The binder covers a surface of a bacterial DUF3768 domain-containing protein that is built mostly from strands and loops and mixes aromatic with charged side chains. The binder is a 122-residue nanobody, numbered sequentially along its chain rather than by an antibody scheme. Every structure and binding outcome described here is a computational prediction, not a measurement.

Target sequence: MLTTHNPAKIAALNDAARKSFSGCRVYMTPGVQALYQTQAIAARVQAYDDFNQRNDPYGEHDFGSFEFCGETIFWKIEYYDLDFQMHSLDPSDPDITARVLTIMLGHEY

Starting design: QVQLQESGGGLVQPGGSLRLSCAASGFTIASFDMSWVRQAPGEGREWVSSIRGKDGAGIYADSVKGRFTIARDNVKNTLYLLMDSLKSDDTAVYYCAKDPFGGIDIDLYKYWGQGTQVTVSS

Co-folded model of the target and the binder:
């Protein structure tokens, strides 16, 4: 069951958080950190704009992938309540939503 | 470790129905997106349907919309594909997969079951 009918608003919030790393907690997995290229990888995540119907069918801009130095990199935004006890009841409302942006290798999911 | 095991395939006549099952272990199915993908003989893999972990929303390929339903049982940790109004074009090996993002680009999927054969013939 969908909790909102406004994926465009969710996408705008996700884009803003991803581009600035403000309004979210950013986590890089140990596999990404071990590449010793975290600033370059973060910059590619912030600049990401390759959304289409195949890779973003819900229109939320909450996932992307790219190749970096022979590795597949994923990034993903997840929505929690402010206490991190459950998923957010409304990801379009930043007053009740904590966003977590995780950057990982393509096999770490 | 992630393991996926499909079952429920078989031989069915056109217009018939089947329910495929995918038993998952090593992770909680409700926490992740899951997908069905099929491969007809001599063809590439074709995405069929996905279910989004966080809200259970289903999406479908145009070729199966209205005939197939993706579902899950979180207690049994099992994914289903309910197939109705089957056609000869649906003949394929059907795979379940752990989906990293809920999308259609199956080249990104890493974790697959071994497949179950569905054959639709008169």
């Amino acid at each position: 069951m969908l909790t909102t009918h406004n994926p465009a608003k969710i996408a705008a919030l996700n884009d803003a958080a991803r581009k600035s790393f403000s309004g979210c907690r950013v986590y890089m997995t140990p596999g990404v950190q071990a590449l010793y290229q975290t600033q370059a990888i973060a910059a590619r995540v912030q600049a990401y704009d390759d959304f289409n119907q195949r890779n973003d069918p819900y229109g939320e801009h909450d996932f992307g992938s790219f190749e970096f130095c022979g590795e597949t990199i994923f990034w993903k935004i997840e929505y929690y309540d402010l206490d991190f006890q459950m998923h957010s009841l409304d990801p379009s409302d930043p007053d009740i939503t904590a966003r977590v942006l995780t950057i990982m290798l393509g096999h770490e999911y | 470790q992630v393991q996926l095991q499909e079952s429920g395939g078989g031989l069915v006549q056109p217009g018939g129905s089947l329910r495929l099952s995918c038993a998952a272990s090593g992770f909680t199915i409700a926490s992740f997106d899951m997908s069905w993908v099929r491969q007809a003989p001599g063809e590439g893999r074709e995405w069929v349907s996905s279910i989004r972990g966080k809200d259970g929303a289903g999406i479908y390929a145009d070729s199966v919309k209205g005939r197939f339903t993706i579902a899950r049982d979180n207690v049994k940790n099992t994914l289903y594909l309910l197939m109705d109004s089957l056609k000869s074009d649906d003949t394929a090996v059907y795979y379940c997969a752990k989906d990293p993002f809920g999308g259609i680009d199956i080249d990104l999927y890493k974790y697959w079951g071994q497949g179950t054969q569905v054959t639709v013939s008169s």

Each variant is made from the best design so far and compared with it. Mutations always refer to the binder.

Lys54Tyr, in CDR2, gives a better predicted binder and is carried forward. The lysine forms a salt bridge with target Glu60. The tyrosine keeps that partner through a hydrogen bond and also lies against target His5, Tyr79, His87 and Pro91. Fitting an aromatic ring among these cyclic side chains probably more than repays the lost charge pair.

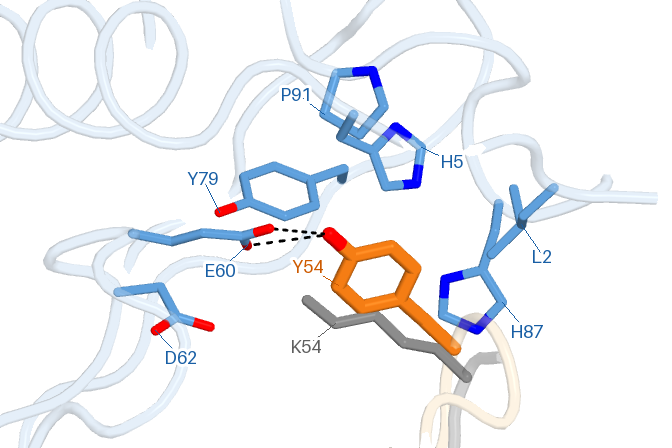
Lys54Tyr with target His5, Glu60, Tyr79, His87 and Pro91, showing the old side chain in gray, the new one in orange and target residues in blue. Each close-up shows one of several predicted models, with close polar atoms joined by dashes; the discussion ignores those that don't recur across predictions.

Gly102Ser, in CDR3, is computed to be strongly unfavorable. The glycine only grazes target Pro57 and Tyr58, whereas the serine rests against Tyr58. The added contact does not explain the loss, but the loop may need a backbone shape or close approach that suits glycine.

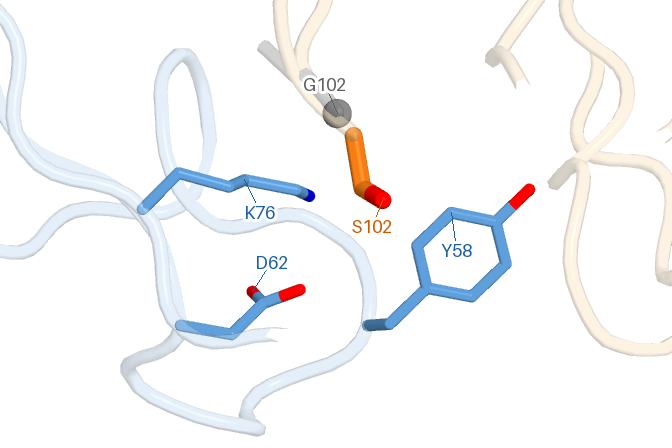
Gly102Ser with target Tyr58, Asp62 and Lys76.

Pro100Ile, in CDR3, makes a much poorer predicted binder. The proline sits against target Phe74 and Tyr109, and with isoleucine the binder cannot be placed reliably. Since both residues are nonpolar, the compact ring and restricted backbone of proline are probably what count.

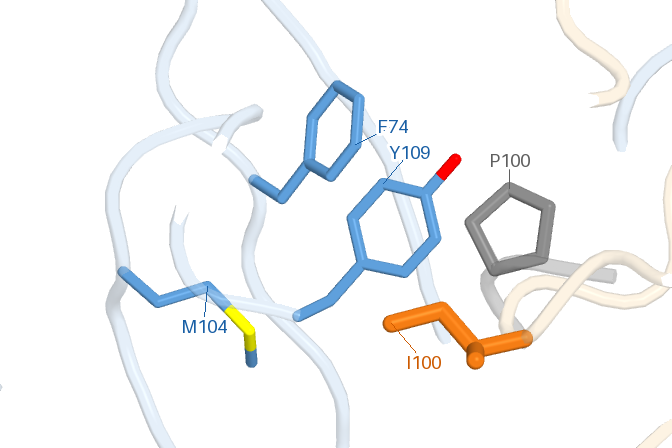
Pro100Ile with target Phe74, Met104 and Tyr109.

Arg52Asp, in CDR2, is computed to be highly unfavorable. The arginine lies along target Tyr58 and forms a salt bridge with target Glu60, while the variant has no dependable binding geometry. Aspartate is much shorter and would bring a negative charge toward an acidic partner.

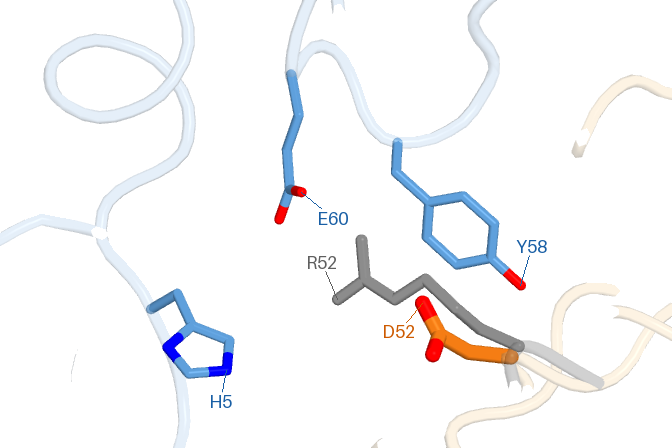
Arg52Asp, laid onto the earlier design's pose, with target His5, Tyr58 and Glu60.

With Tyr109His in CDR3, the nanobody is a far poorer predicted binder. Binder Tyr109 makes only marginal contact with the target's own Tyr109, yet the histidine variant yields no trustworthy model of the complex. Direct contacts do not account for this; the tyrosine may help hold CDR3 in shape.

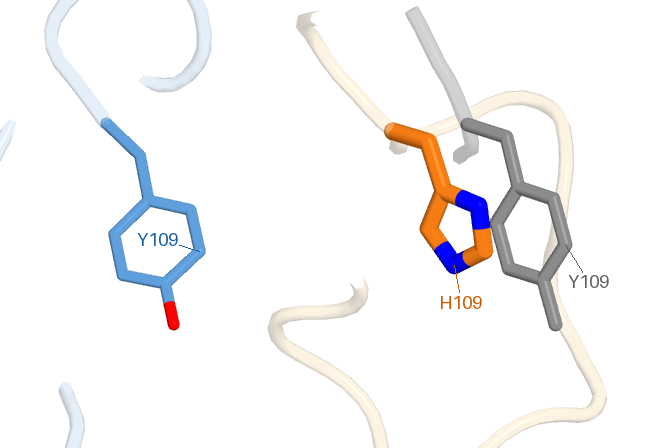
Binder mutation Tyr109His with the target's Tyr109.

Arg52Val is computed to be strongly unfavorable. Valine cannot reproduce the arginine's salt bridge to target Glu60 and has less reach toward target Tyr58, and the binder's placement becomes uncertain. Because neutral and acidic replacements both fare badly, the likely cause is loss of the long, positive side chain, rather than repulsion alone.

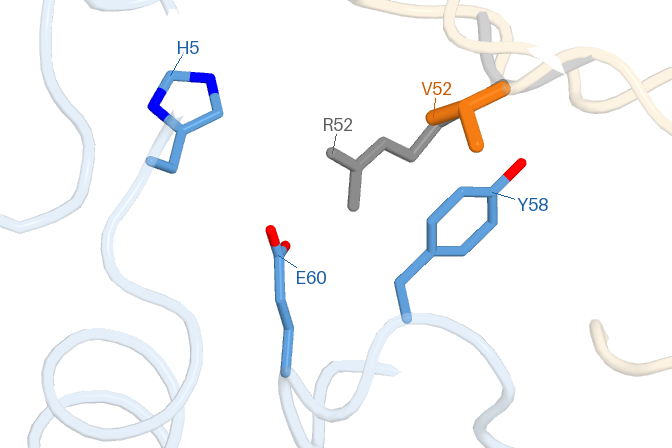
Arg52Val, superimposed on the earlier design's pose, with target His5, Tyr58 and Glu60.

Phe101Pro, in CDR3, produces a much poorer predicted binder. Proline retains the contact with target Phe63 and adds one with target Tyr109, and binder Lys110 gains a hydrogen bond to the backbone of target His107. However, binder Lys98 loses its backbone hydrogen bond and packing with target Tyr109, and binder Pro100 loses its packing against target Phe74. A rigid residue here seems to disturb its neighbors.

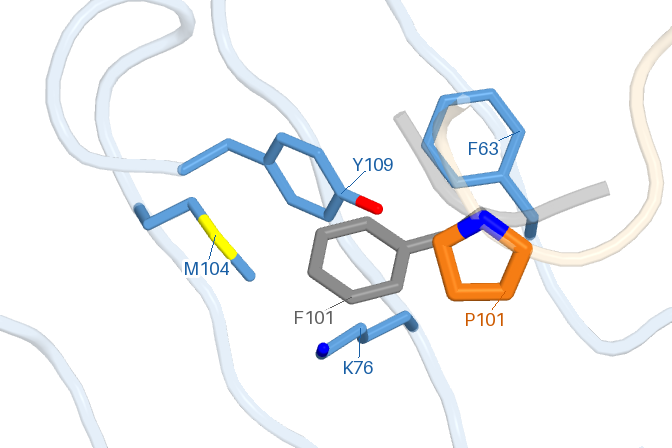
Phe101Pro with target Phe63, Lys76, Met104 and Tyr109.

Asp99Pro, in CDR3, is computed to be favorable and joins the best design so far. Both residues merely brush target Tyr109, so the contact changes lie elsewhere. Binder Pro100 now meets target Phe63, binder Lys110 hydrogen-bonds to the backbone of target His107, and binder Tyr111 switches its hydrogen bond from that backbone to that of target Tyr109. Packing is lost between binder Lys98 and target Tyr109, and between binder Leu108 and target Phe63. Proline at this position may stabilize a loop shape that suits the surface.

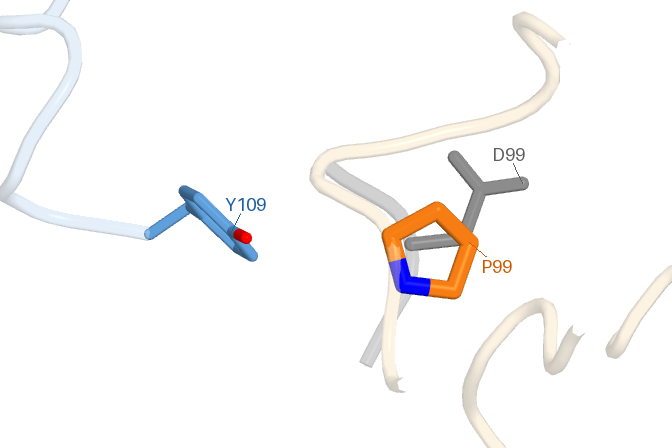
Asp99Pro with target Tyr109.

Asp55Ser, in CDR2, yields a better predicted binder and is kept. The aspartate skims target Thr3 and His5, and the serine has no consistent target contact. Nearby, binder Arg52 gains a salt bridge with target Asp62, and binder Tyr54 settles against target Glu60. Binder Ala57 gives up a backbone hydrogen bond to target Tyr58, and binder Phe101 its packing with target Met104 and Tyr109. Removing a negative charge plausibly helps CDR2 engage this acidic patch.

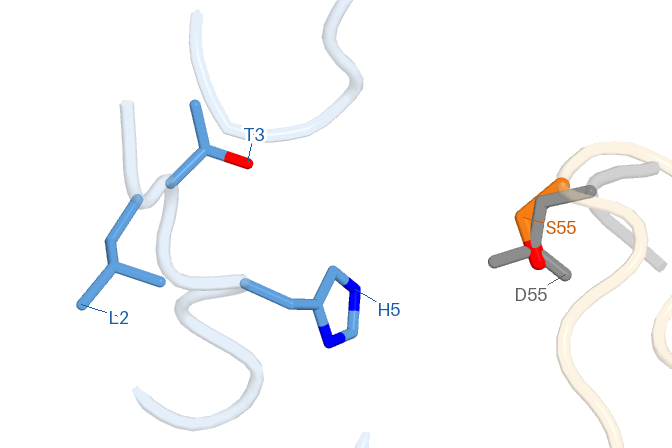
Asp55Ser with target Leu2, Thr3 and His5.

Leu108Asn, in CDR3, is computed to be unfavorable. In this comparison leucine contacts target Phe63 and Phe74, whereas asparagine reaches only Phe74. Binder Phe101 regains contact with target Met104 and Tyr109, but that apparently does not offset placing a polar amide on an aromatic patch.

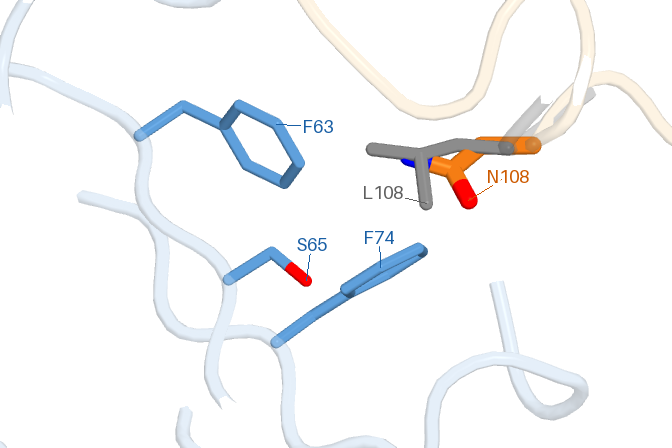
Leu108Asn with target Phe63, Ser65 and Phe74.

The Gly102Phe variant is a far poorer predicted binder. A bulky ring replaces the glycine that lightly touches target Pro57 and Tyr58, and no reliable bound arrangement emerges. Together with the serine result, this suggests that the position tolerates side chains poorly, whether small or large.

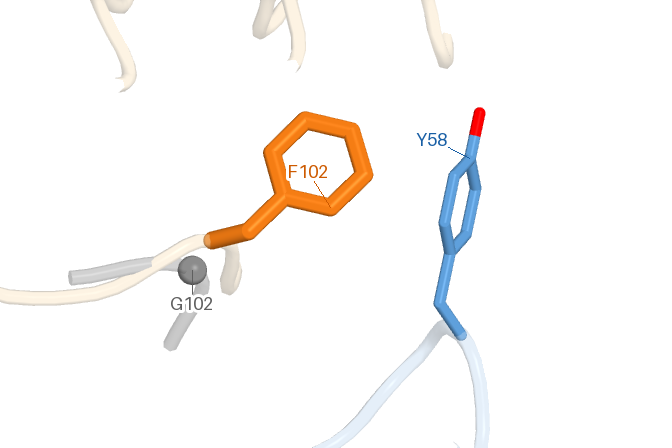
Gly102Phe with target Tyr58.

Ile59Asp, in CDR2, is computed to be very unfavorable. Isoleucine covers target Pro57 and Tyr58, while aspartate keeps only Tyr58, although binder Phe101 picks up target Met104. The penalty probably comes from exchanging nonpolar packing for a charge that is costly to shield from water.

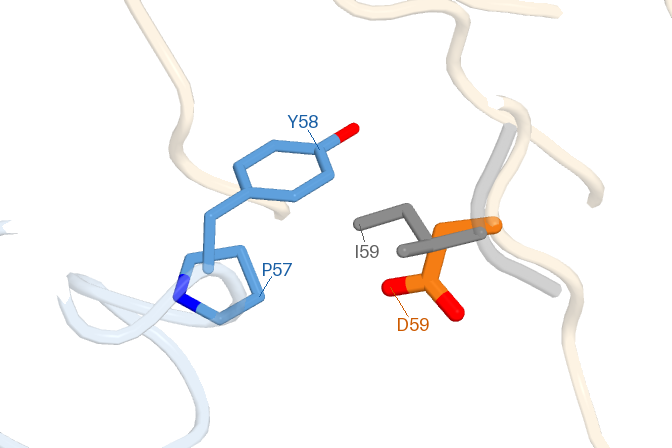
Ile59Asp with target Pro57 and Tyr58.

Phe101Gly makes a better predicted binder and is carried forward. The phenylalanine presses against target Phe63 and Lys76, which glycine hardly reaches. In exchange, binder Pro100 gains a backbone hydrogen bond to target Lys76, and binder Arg52 adds packing against target Glu60. There are apparent costs: binder Ile104 loses contact with target Pro57, and binder Asp33 comes near the like-charged target Asp62. Backbone freedom may be worth more here than ring packing, which would also fit the result with proline.

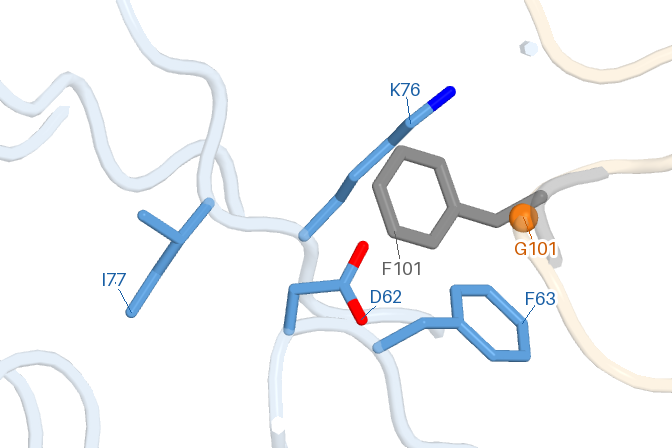
Phe101Gly with target Asp62, Phe63, Lys76 and Ile77.

Phe32Tyr, in CDR1, is computed to be roughly neutral and is not kept. Phenylalanine has only glancing contact with target Lys76 and Glu78, and tyrosine with Lys76 alone. The added hydroxyl finds no evident partner on the target.

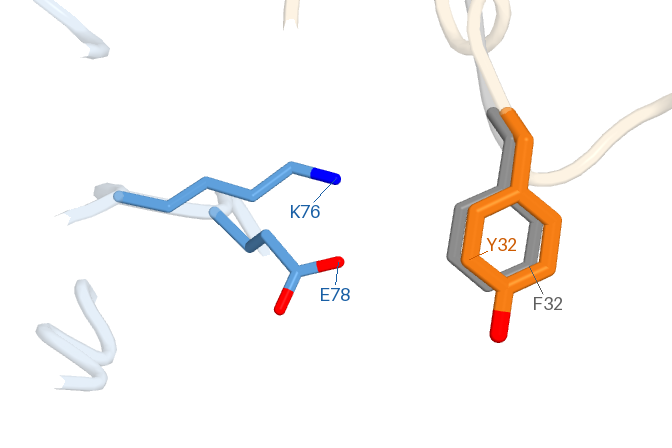
Phe32Tyr with target Lys76 and Glu78.

Ser31Asp, in CDR1, leaves predicted binding about the same, so the serine stays. Aspartate turns a faint contact with target His87 into a hydrogen bond. At the rim of an interface, such a bond may do little more than replace bonds to water.

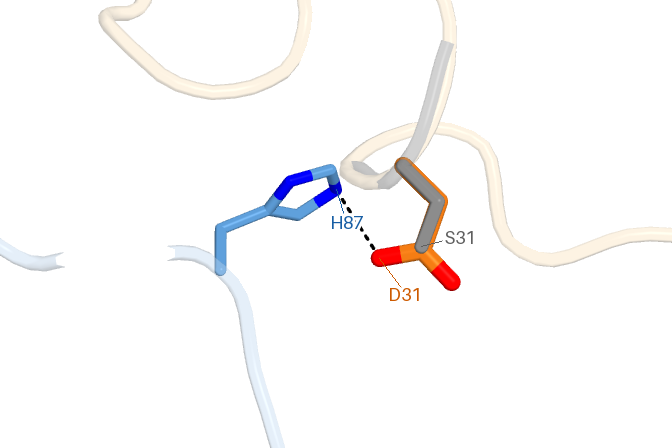
Ser31Asp with target His87.

Gly101Tyr gives a poorer predicted binder. Where glycine scarcely meets the target, tyrosine lies against target Asn55 and Phe63. Binder Leu108 also contacts target Phe63, and binder Asp33 is no longer close to target Asp62, but binder Arg52 loses its packing with target Glu60. These mostly attractive-looking changes do not explain the result, which is consistent with a preference for a small, flexible residue here.

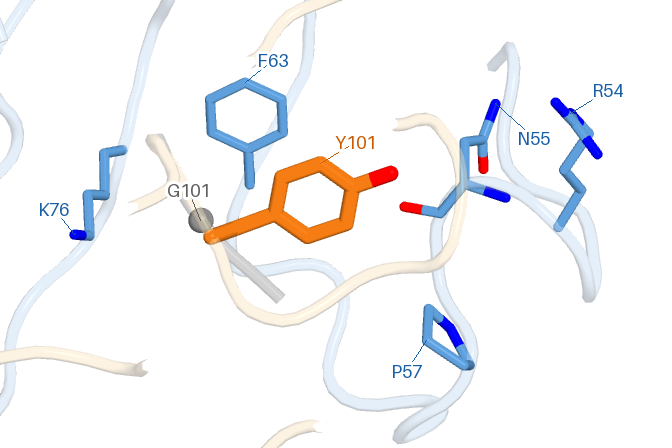
Gly101Tyr with target Arg54, Asn55, Pro57, Phe63 and Lys76.

The best design overall carries Lys54Tyr + Asp55Ser + Asp99Pro + Phe101Gly. It is a far better predicted binder than the starting design, and its interface is modelled with confidence.

Final design: QVQLQESGGGLVQPGGSLRLSCAASGFTIASFDMSWVRQAPGEGREWVSSIRGYSGAGIYADSVKGRFTIARDNVKNTLYLLMDSLKSDDTAVYYCAKPPGGGIDIDLYKYWGQGTQVTVSS

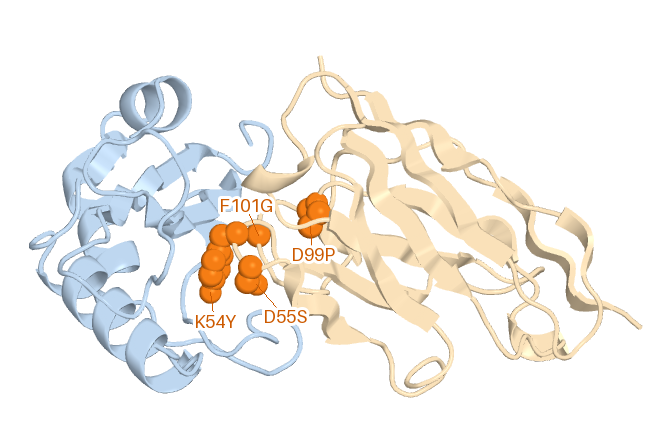
The whole final complex, with the target in pale blue, the binder in pale orange and the side chains that differ from the start as orange spheres.

For this target, the predictions favor a CDR2 matched to the loop around target Tyr58 and Glu60. Binder Arg52 supplies a long, positive side chain for target Glu60 and Asp62. Binder Tyr54 hydrogen-bonds to target Glu60 while its ring meets target Tyr79, His87 and Pro91, and binder Ile59 provides nonpolar cover for target Pro57 and Tyr58. Neutral serine is preferred to aspartate at binder position 55.

In CDR3, the predictions favor binder Pro100 and a nonpolar Leu108 against the aromatic patch around target Phe74. The modelled interface is completed by binder Lys98, Lys110 and Tyr111, which hydrogen-bond to the target's C-terminal end, and binder Ile104 and Asp105, which engage target Arg54, though none of these is varied here. Loop shape also appears important, with proline preferred at binder position 99, glycine at 101 and 102, and tyrosine at 109, despite little direct contact. The computed results argue against shortening binder Arg52, replacing binder Pro100, putting polar residues at binder positions 59 or 108, stiffening position 101 or giving it an aromatic ring, and adding a side chain at position 102.